# Side-chain changes in a minibinder for a Pigmentibacter acyl-CoA thioesterase

Target, acyl-CoA thioesterase from Pigmentibacter: MQDSILLFDQTIEPRWCDFDMYNHLTSSKYIDLSIEARYTYFKNQIHKMPGMQLVTKSVQVDYKKPIYFSESINLKLYLLELSAVSFVLQTQFLVNNSINAIVITKLVTIMDNKIIKIPELFMNKLTGIK

Starting binder: MRVTMLARIERDGRTIAFARVEFPPNPDLTVYLKVVRDARGVRARVPPDTLDDLTPQHRALLASGPGRAALRRAVDEAIRQLQ

Here is the predicted structure of the unmutated complex.
């Protein structure tokens, strides 16, 4: 059972060009889609902090089952871990309510080439303040 | 030390939260605990990499005898707040 907090849930449609010659979503696209998902979630916060960077410290991908072009993907973004300067997100890729892949990303907040405490407006967004 | 419960969500008889722990008079020292309540009880832990994310001074402070005791009290308080 997963000890994480759901941040958002959406249906996504990858482009035809994102699939390889075996009709599988290309392995690198899971990372790309996870980046797009977190940008979508934090868009307003990112725009309010133009000098701040969310820097990827690590990425792990678990490919459980292929995703085919004809399939509808449900993407779920979760908060897995939180510290004063970093957070860990989990992106689940579901097809027919089954998890086909998981991306786990650790991010740190950087300003002026220094690790900073997560700004309060990001902390509010991570902690579910709507 | 001060413990503030954040990011609380309840689903299927489970509660998952993050607790912000502050250590006055150390204004820049903040630690987060992951807190879970389910049918088996309430537990809290320091997330992985928390110590690695601290400055050397803050890491040494929390590694000291008083620091470890304060962190243990924070864990107990986070558990109490979610019960």
């Amino acid at each position: 059972m997963q000890d994480s907090i759901l941040l958002f849930d959406q249906t996504i449609e990858p482009r035809w060009c994102d699939f390889d010659m075996y009709n599988h979503l290309t392995s690198s696209k899971y990372i790309d889609l996870s980046i797009e998902a977190r940008y979508t979630y934090f868009k307003n916060q990112i725009h309010k902090m133009p000098g701040m960077q969310l820097v990827t410290k690590s990425v792990q991908v678990d490919y459980k089952k292929p995703i085919y072009f004809s399939e509808s993907i449900n993407l779920k973004l979760y908060l897995l871990e939180l510290s004063a300067v970093s957070f860990v997100l989990q992106t689940q890729f579901l097809v027919n309510n089954s998890i086909n892949a998981i991306v786990i990303t650790k991010l740190v907040t950087i300003m002026d080439n220094k690790i900073i405490k997560i700004p309060e407006l990001f902390m509010n967004k991570l902690t579910g303040i709507k | 030390m001060r413990v503030t419960m954040l990011a609380r969500i309840e689903r299927d008889g489970r509660t998952i939260a993050f607790a912000r722990v502050e250590f006055p008079p150390n204004p820049d020292l903040t630690v987060y605990l992951k807190v879970v309540r389910d049918a088996r009880g309430v537990r809290a832990r320091v997330p992985p990499d928390t110590l690695d994310d601290l400055t050397p001074q803050h890491r040494a402070l929390l590694a000291s005898g008083p620091g470890r005791a304060a962190l243990r009290r924070a864990v107990d308080e986070a558990i109490r707040q979610l019960q």

Binding was never measured; all structures and outcomes below are computational predictions.

## The helix and neighbouring strands

The starting binder, the first incumbent, received p.Ala7Ser/p.Asp53Tyr. Its first-strand Ala7 had rested on target Thr127; its helical Asp53 had bonded to target Ser83, Ser86 and Lys106 and touched Val85. The pair was predicted to be inconsequential and was not kept. Ser7 added a hydrogen bond to the target Thr127 backbone, while Tyr53 packed against target Val85 and Ile115, possibly offsetting the lost polar contacts.

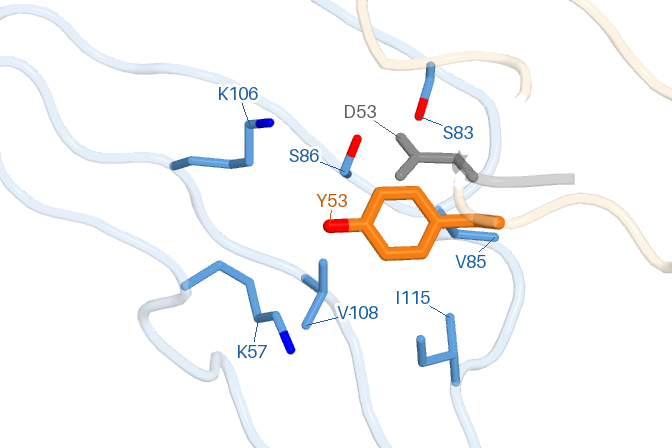
Binder p.Asp53Tyr near target Ser83, Val85, Lys106 and Ile115, with the old side chain gray, the new one orange and target residues blue. Here and below, any dashes link polar atoms that lie close in one sampled model; the text counts only contacts that most of the models share.

In p.Thr30Trp/p.Asp53His, the same aspartate was replaced along with third-strand Thr30, which had grazed target Ala84 and Lys117. In the model, this seemed to hurt binding. No reliable placement emerged, leaving the cause unresolved.

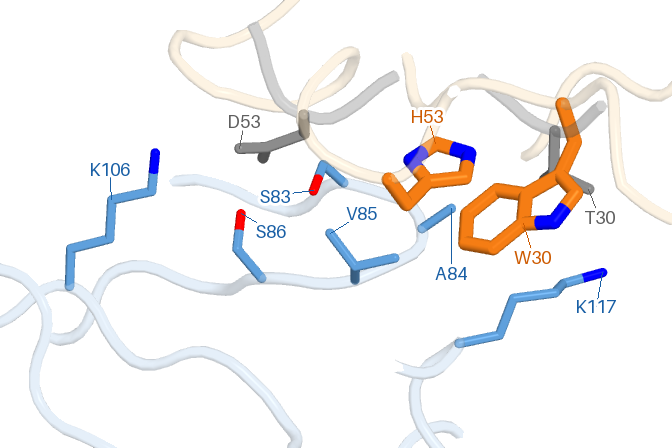
p.Thr30Trp/p.Asp53His, overlaid on the earlier pose, near target Ala84, Lys106 and Lys117.

The p.Ile9Gly/p.Asp49Ala design removed first-strand Ile9, which lay against target Ile5, and helical Asp49, salt-bridged to target Lys106. It gained greatly in predicted affinity and became the incumbent. Neither new residue made much contact, but binder Arg11 reached target Ser4 and Tyr78, and binder Thr50 bonded to the target Leu82 backbone. Smaller side chains may have allowed closer seating.

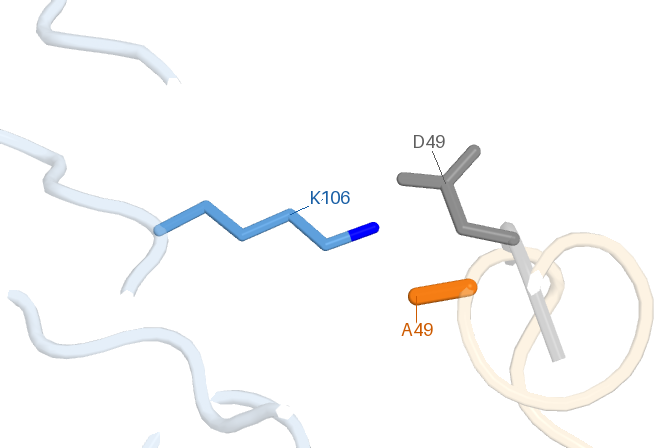
p.Asp49Ala beside target Lys106.

## The sheet around binder position 18

In p.Arg8Ser/p.Phe18Ile, first-strand Arg8 had only brushed target Ile5, whereas second-strand Phe18 had covered target Ile5, Leu79, Glu81 and Leu82. Modelled binding dropped sharply. Ser8 made no stable contact, Ile18 reached only target Ile5, and binder Ile16 lost that same partner. Reduced coverage of this largely nonpolar patch was a plausible cause.

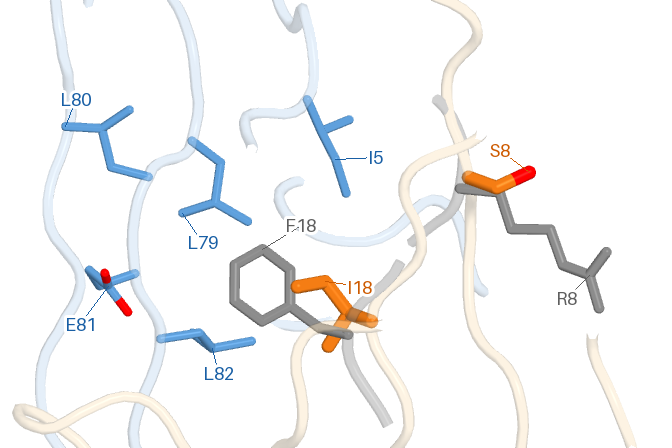
p.Arg8Ser/p.Phe18Ile near target Ile5, Leu79 and Leu82.

The p.Arg11Val/p.Phe18Asn design replaced the ring together with first-strand Arg11, which had bonded to target Gln2 and Ser4 and rested on Tyr78. Its predicted binding trailed the incumbent's. Val11 merely grazed target Ser4, and Asn18 touched only target Leu82. Either loss could have contributed.

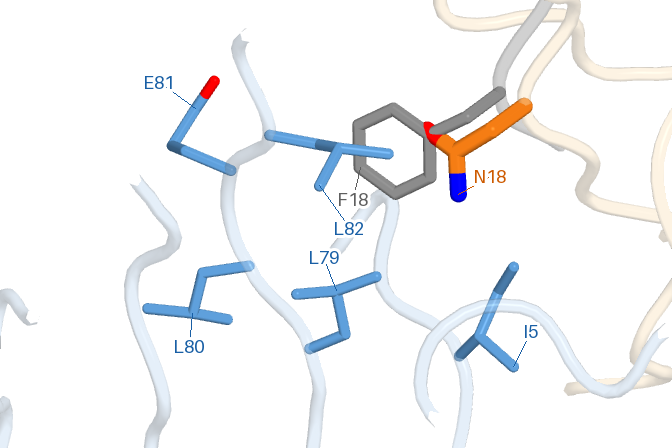
p.Phe18Asn near target Ile5, Leu79 and Leu82.

## The loop and helix beside target Glu81

In p.Pro47Asp/p.Ala49Gly, loop residue Pro47 had lightly touched target Glu81 and Leu82, and Ala49 had skimmed target Ser83 and Lys106. The predicted verdict was beneficial, and this design became the incumbent. Asp47 hydrogen-bonded to the target Leu82 backbone, and the Gly49 backbone to target Glu81. These bonds apparently outweighed both placing Asp47 near a like charge and losing the salt bridges from binder Lys34 and Arg45 to target Glu81.

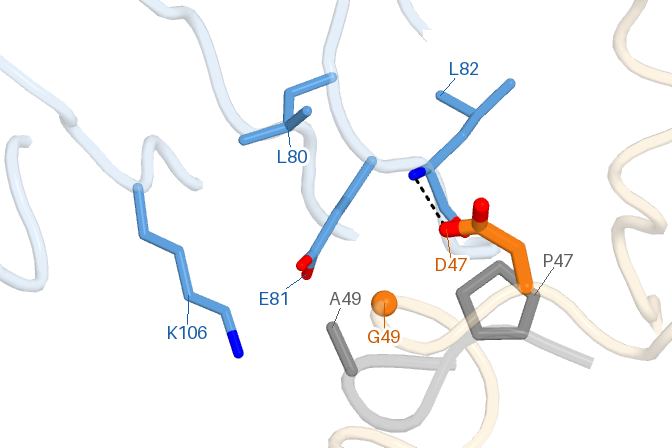
p.Pro47Asp/p.Ala49Gly near target Glu81, Leu82 and Lys106.

The p.Arg45Tyr/p.Asp47Arg design changed fourth-strand Arg45, now without a stable partner, and Asp47, which lay against target Glu81 and bonded to Leu82. This seemed to hurt modelled binding badly. Tyr45 found no lasting partner; Arg47 formed a salt bridge with target Glu81 but lost the backbone bond. That bond may have mattered more than charge pairing.

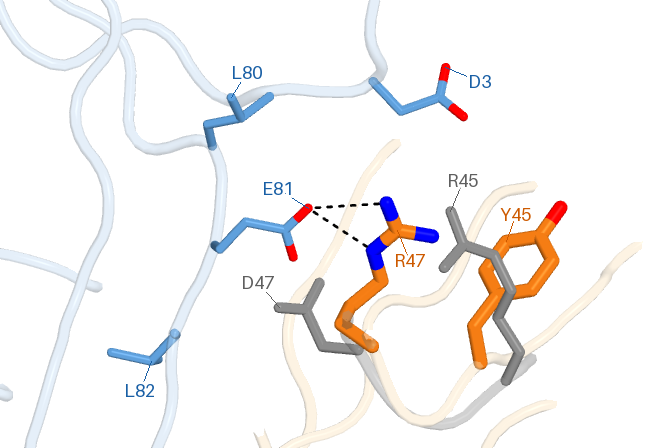
p.Arg45Tyr/p.Asp47Arg near target Asp3, Glu81 and Leu82.

Next, p.Gly49Asp restored the original residue where glycine's backbone had bonded to target Glu81. The variant lost predicted affinity. Salt bridges returned between Asp49 and target Lys106, and from binder Lys34 and Arg45 to target Glu81, but the backbone bond disappeared. Close backbone approach again appeared more valuable than ion pairs.

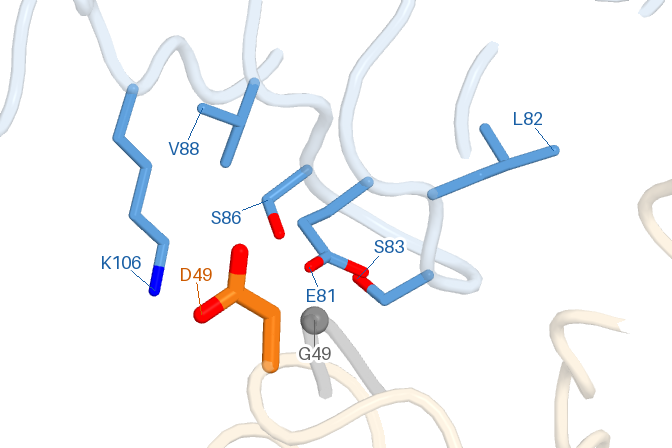
p.Gly49Asp near target Glu81, Ser83 and Lys106.

## The first two binder strands

In p.Arg14Asn/p.Ile16Glu, second-strand Arg14 had formed a salt bridge with target Asp3, and Ile16 had packed against target Asp3 and Ile5. Computed binding fell steeply. Asn14 had no stable partner, and Glu16, although bonded to the target Ser4 backbone, sat close to target Asp3. Exchanging attraction for repulsion probably contributed.

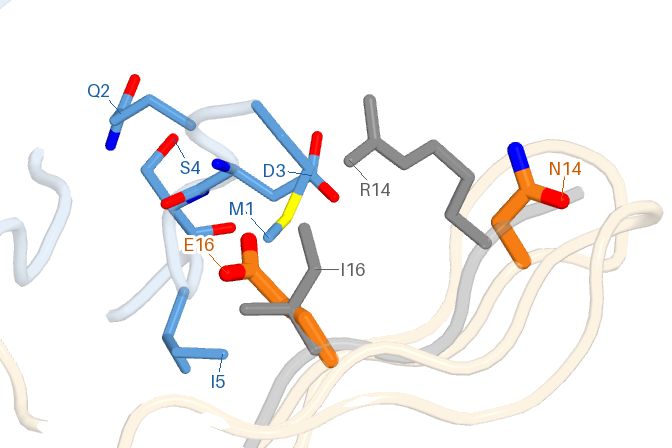
p.Arg14Asn/p.Ile16Glu along target Met1 to Ile5.

The p.Ala7Ile change enlarged the residue resting on target Thr127. Predicted binding fell far short of the incumbent's. Ile7 touched target Ile5 as well as Thr127, but binder Thr50 lost its packing on target Ser83. Since serine had been tolerated in a paired change, the site may have room only for small side chains.

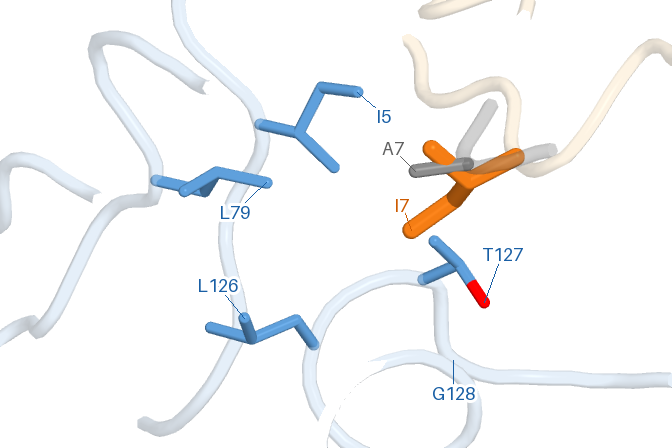
p.Ala7Ile near target Ile5, Leu79 and Thr127.

The p.Arg11Gln change replaced an arginine that lay against target Met1 and Tyr78 and bonded to Ser4. It was predicted to be beneficial and was carried into the new incumbent. Gln11 retained only the contact with target Met1, so the contacts did not explain the gain.

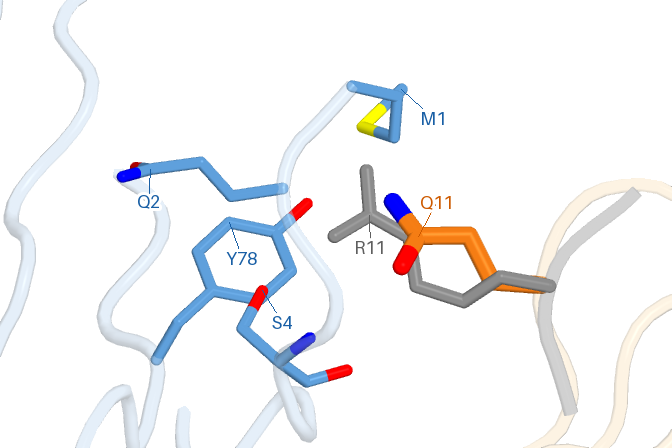
p.Arg11Gln near target Met1, Ser4 and Tyr78.

The p.Ile16Ala/p.Arg20Gln design altered two second-strand residues: Ile16, against target Asp3 and Ile5, and Arg20, paired with target Glu120. In the prediction, this seemed to weaken binding severely. Ala16 no longer reached target Ile5, and Gln20 had no stable partner. Lost nonpolar packing, the lost salt bridge or both could have been responsible.

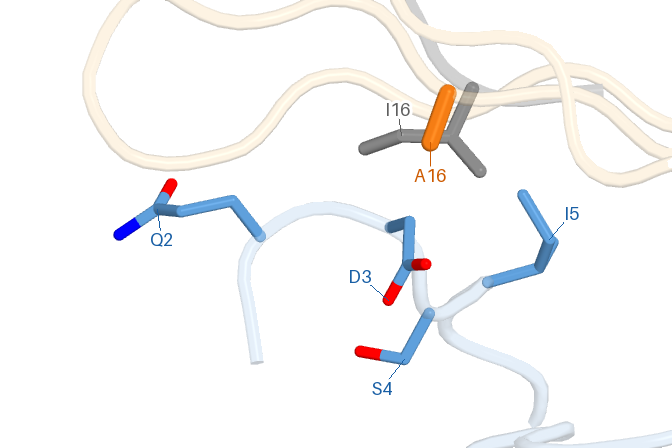
p.Ile16Ala near target Asp3 and Ile5.

## The helix and third strand

The p.Asp52Glu change lengthened a helical side chain lying near the like-charged target Glu81. The variant kept roughly the same predicted affinity and was not adopted. Glu52 reached target Lys106 but remained near Glu81, so the added salt bridge apparently offered little.

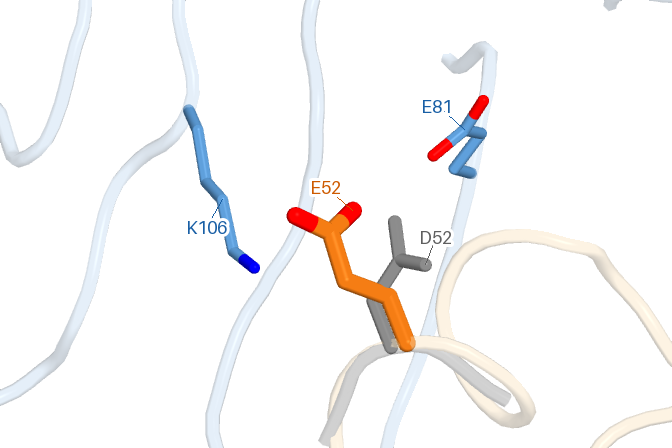
p.Asp52Glu near target Glu81 and Lys106.

In p.Tyr32Phe/p.Val36Ala, third-strand Tyr32 had packed against target Leu82, Ser83 and Met123, and Val36 against target Asp3. Modelled binding held steady, and the incumbent stayed. Phe32 preserved the ring's contacts, Ala36 only grazed target Asp3, and binder Leu6 reached target Met123. The tyrosine hydroxyl and the valine's bulk both appeared dispensable.

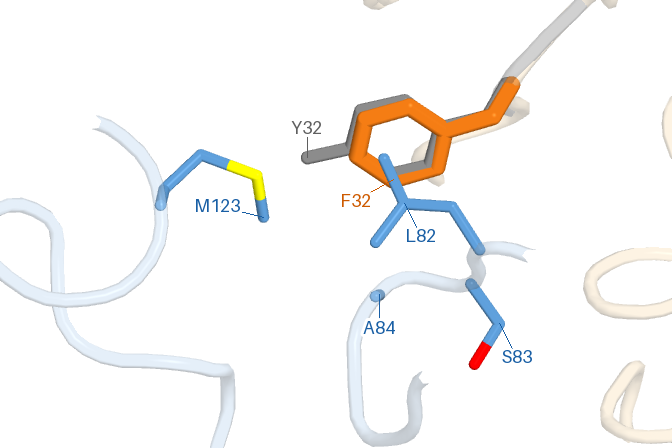
p.Tyr32Phe near target Leu82, Ser83 and Met123.

The p.Tyr32Arg/p.Pro48Val design replaced that ring along with helical Pro48, which had brushed target Glu81. Its predicted binding lagged far behind the incumbent's, with no dependable docking. A charge against target Leu82 and Met123 may have been unsuitable, although losing the proline could also have disturbed the helix.

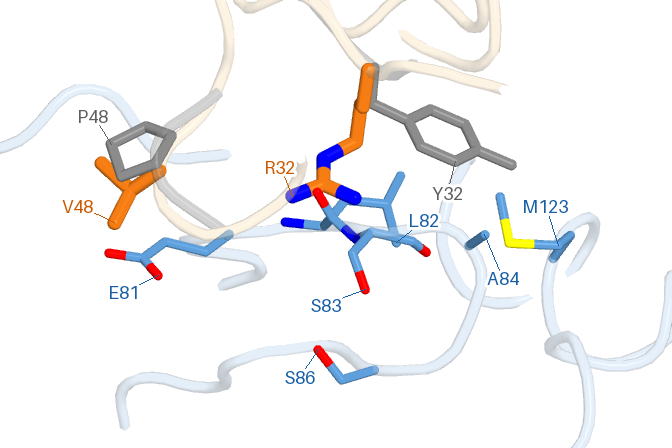
p.Tyr32Arg/p.Pro48Val, overlaid on the earlier pose, near target Glu81, Leu82 and Met123.

## The sheet facing target Asp3 and Leu79 to Leu82

In p.Leu6Arg/p.Lys34Val, first-strand Leu6 had rested on target Thr127, while third-strand Lys34 had hydrogen-bonded to the backbones of target Asp3 and Leu80. The predicted verdict was strongly detrimental, and the binder could not be placed with confidence. Valine's side chain cannot donate those bonds, but the effects of the two changes were inseparable.

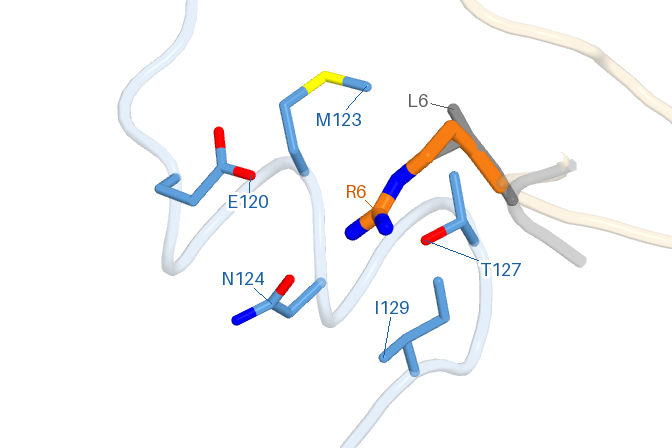
p.Leu6Arg, overlaid on the earlier pose, near target Met123 and Thr127.

The p.Lys34Pro change replaced only that lysine, the link to target Asp3 and Leu80. It seemed to hurt computed binding greatly. Pro34 made no lasting contact, and binder Asp47 and Thr50 lost hydrogen bonds to the target Leu82 backbone. The missing amine probably mattered, though proline may also have distorted the strand.

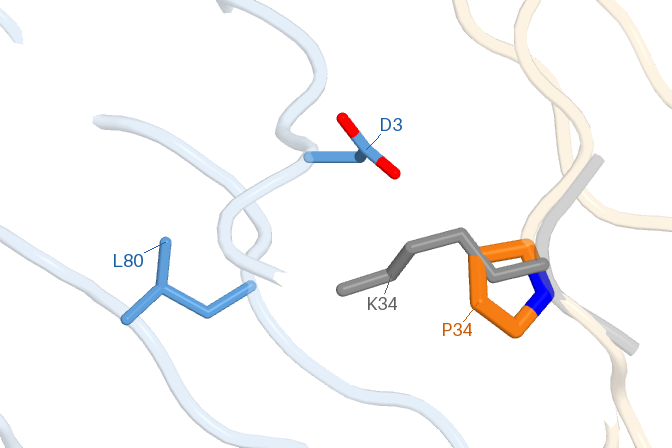
p.Lys34Pro near target Asp3 and Leu80.

The p.Ile16Val/p.Lys34Phe design shortened Ile16, which lay against target Asp3 and Ile5, and put a ring in the lysine's place. The variant lost much of its predicted affinity and yielded no trustworthy arrangement. This was consistent with a need for the lysine's hydrogen bonds, without excluding an effect of Val16.

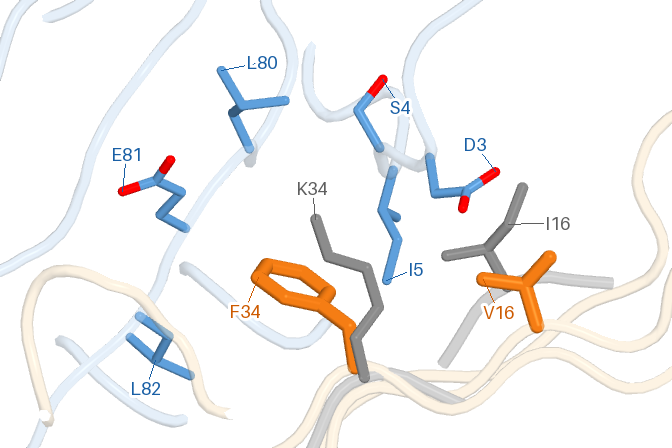
p.Ile16Val/p.Lys34Phe, overlaid on the earlier pose, near target Asp3, Ile5 and Leu80.

The p.Phe18Leu change replaced only the ring spanning target Ile5, Leu79, Glu81 and Leu82. Binding dropped sharply in the model. Leu18 reached only target Ile5, which binder Ile16 no longer packed against. As with isoleucine and asparagine, the smaller side chain apparently could not span the patch.

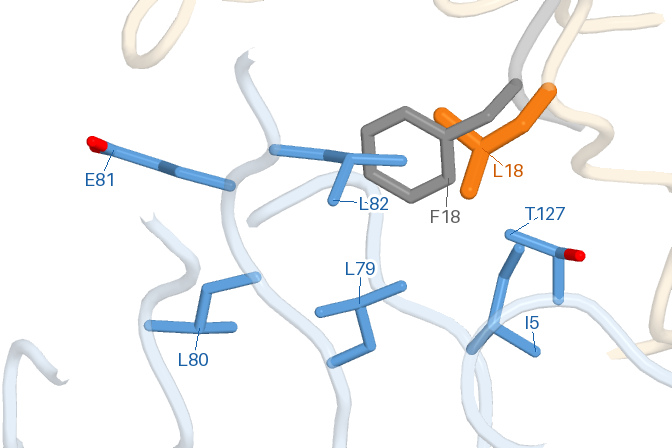
p.Phe18Leu near target Ile5, Leu79 and Leu82.

## The whole interface

The best design carried p.Ile9Gly/p.Arg11Gln/p.Pro47Asp/p.Asp49Gly. It was predicted to bind far better than the starting binder, with a confidently modelled interface.

Final binder: MRVTMLARGEQDGRTIAFARVEFPPNPDLTVYLKVVRDARGVRARVDPGTLDDLTPQHRALLASGPGRAALRRAVDEAIRQLQ

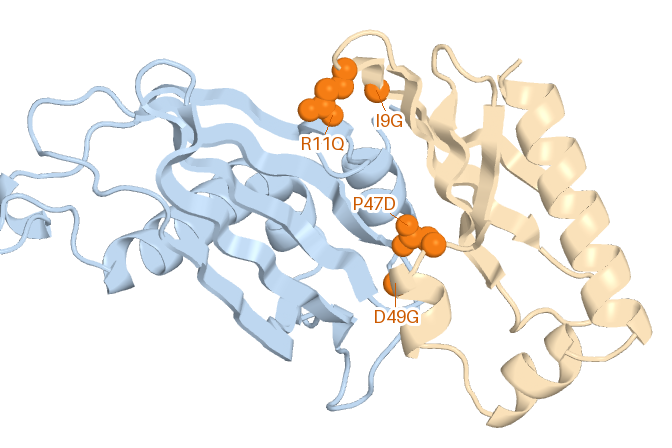
The final complex, with the target pale blue, the binder pale orange and side chains differing from the start shown as orange spheres.

The predictions favored a broad aromatic ring at binder position 18, covering target Ile5, Leu79 and Leu82, and lysine at 34, bonding to the backbones of target Asp3 and Leu80. Beside target Glu81 and Leu82, they favored hydrogen bonds involving backbone atoms, supplied by binder Asp47, Gly49 and Thr50. Binder position 7 suited a small residue, and glutamine was preferred to arginine at 11.

Paired changes gave less certain support for binder Gly9, an aromatic at 32, Ile16 against target Ile5, and arginines at 14 and 20 facing target Asp3 and Glu120. Binder positions 36, 52 and 53 tolerated some variation.

The predictions argued against bulk at binder position 7, smaller residues at 18, replacing the lysine at 34 and, tentatively, an acid at 16. They also disfavored gaining salt bridges to target Glu81 or Lys106 at the expense of backbone hydrogen bonds.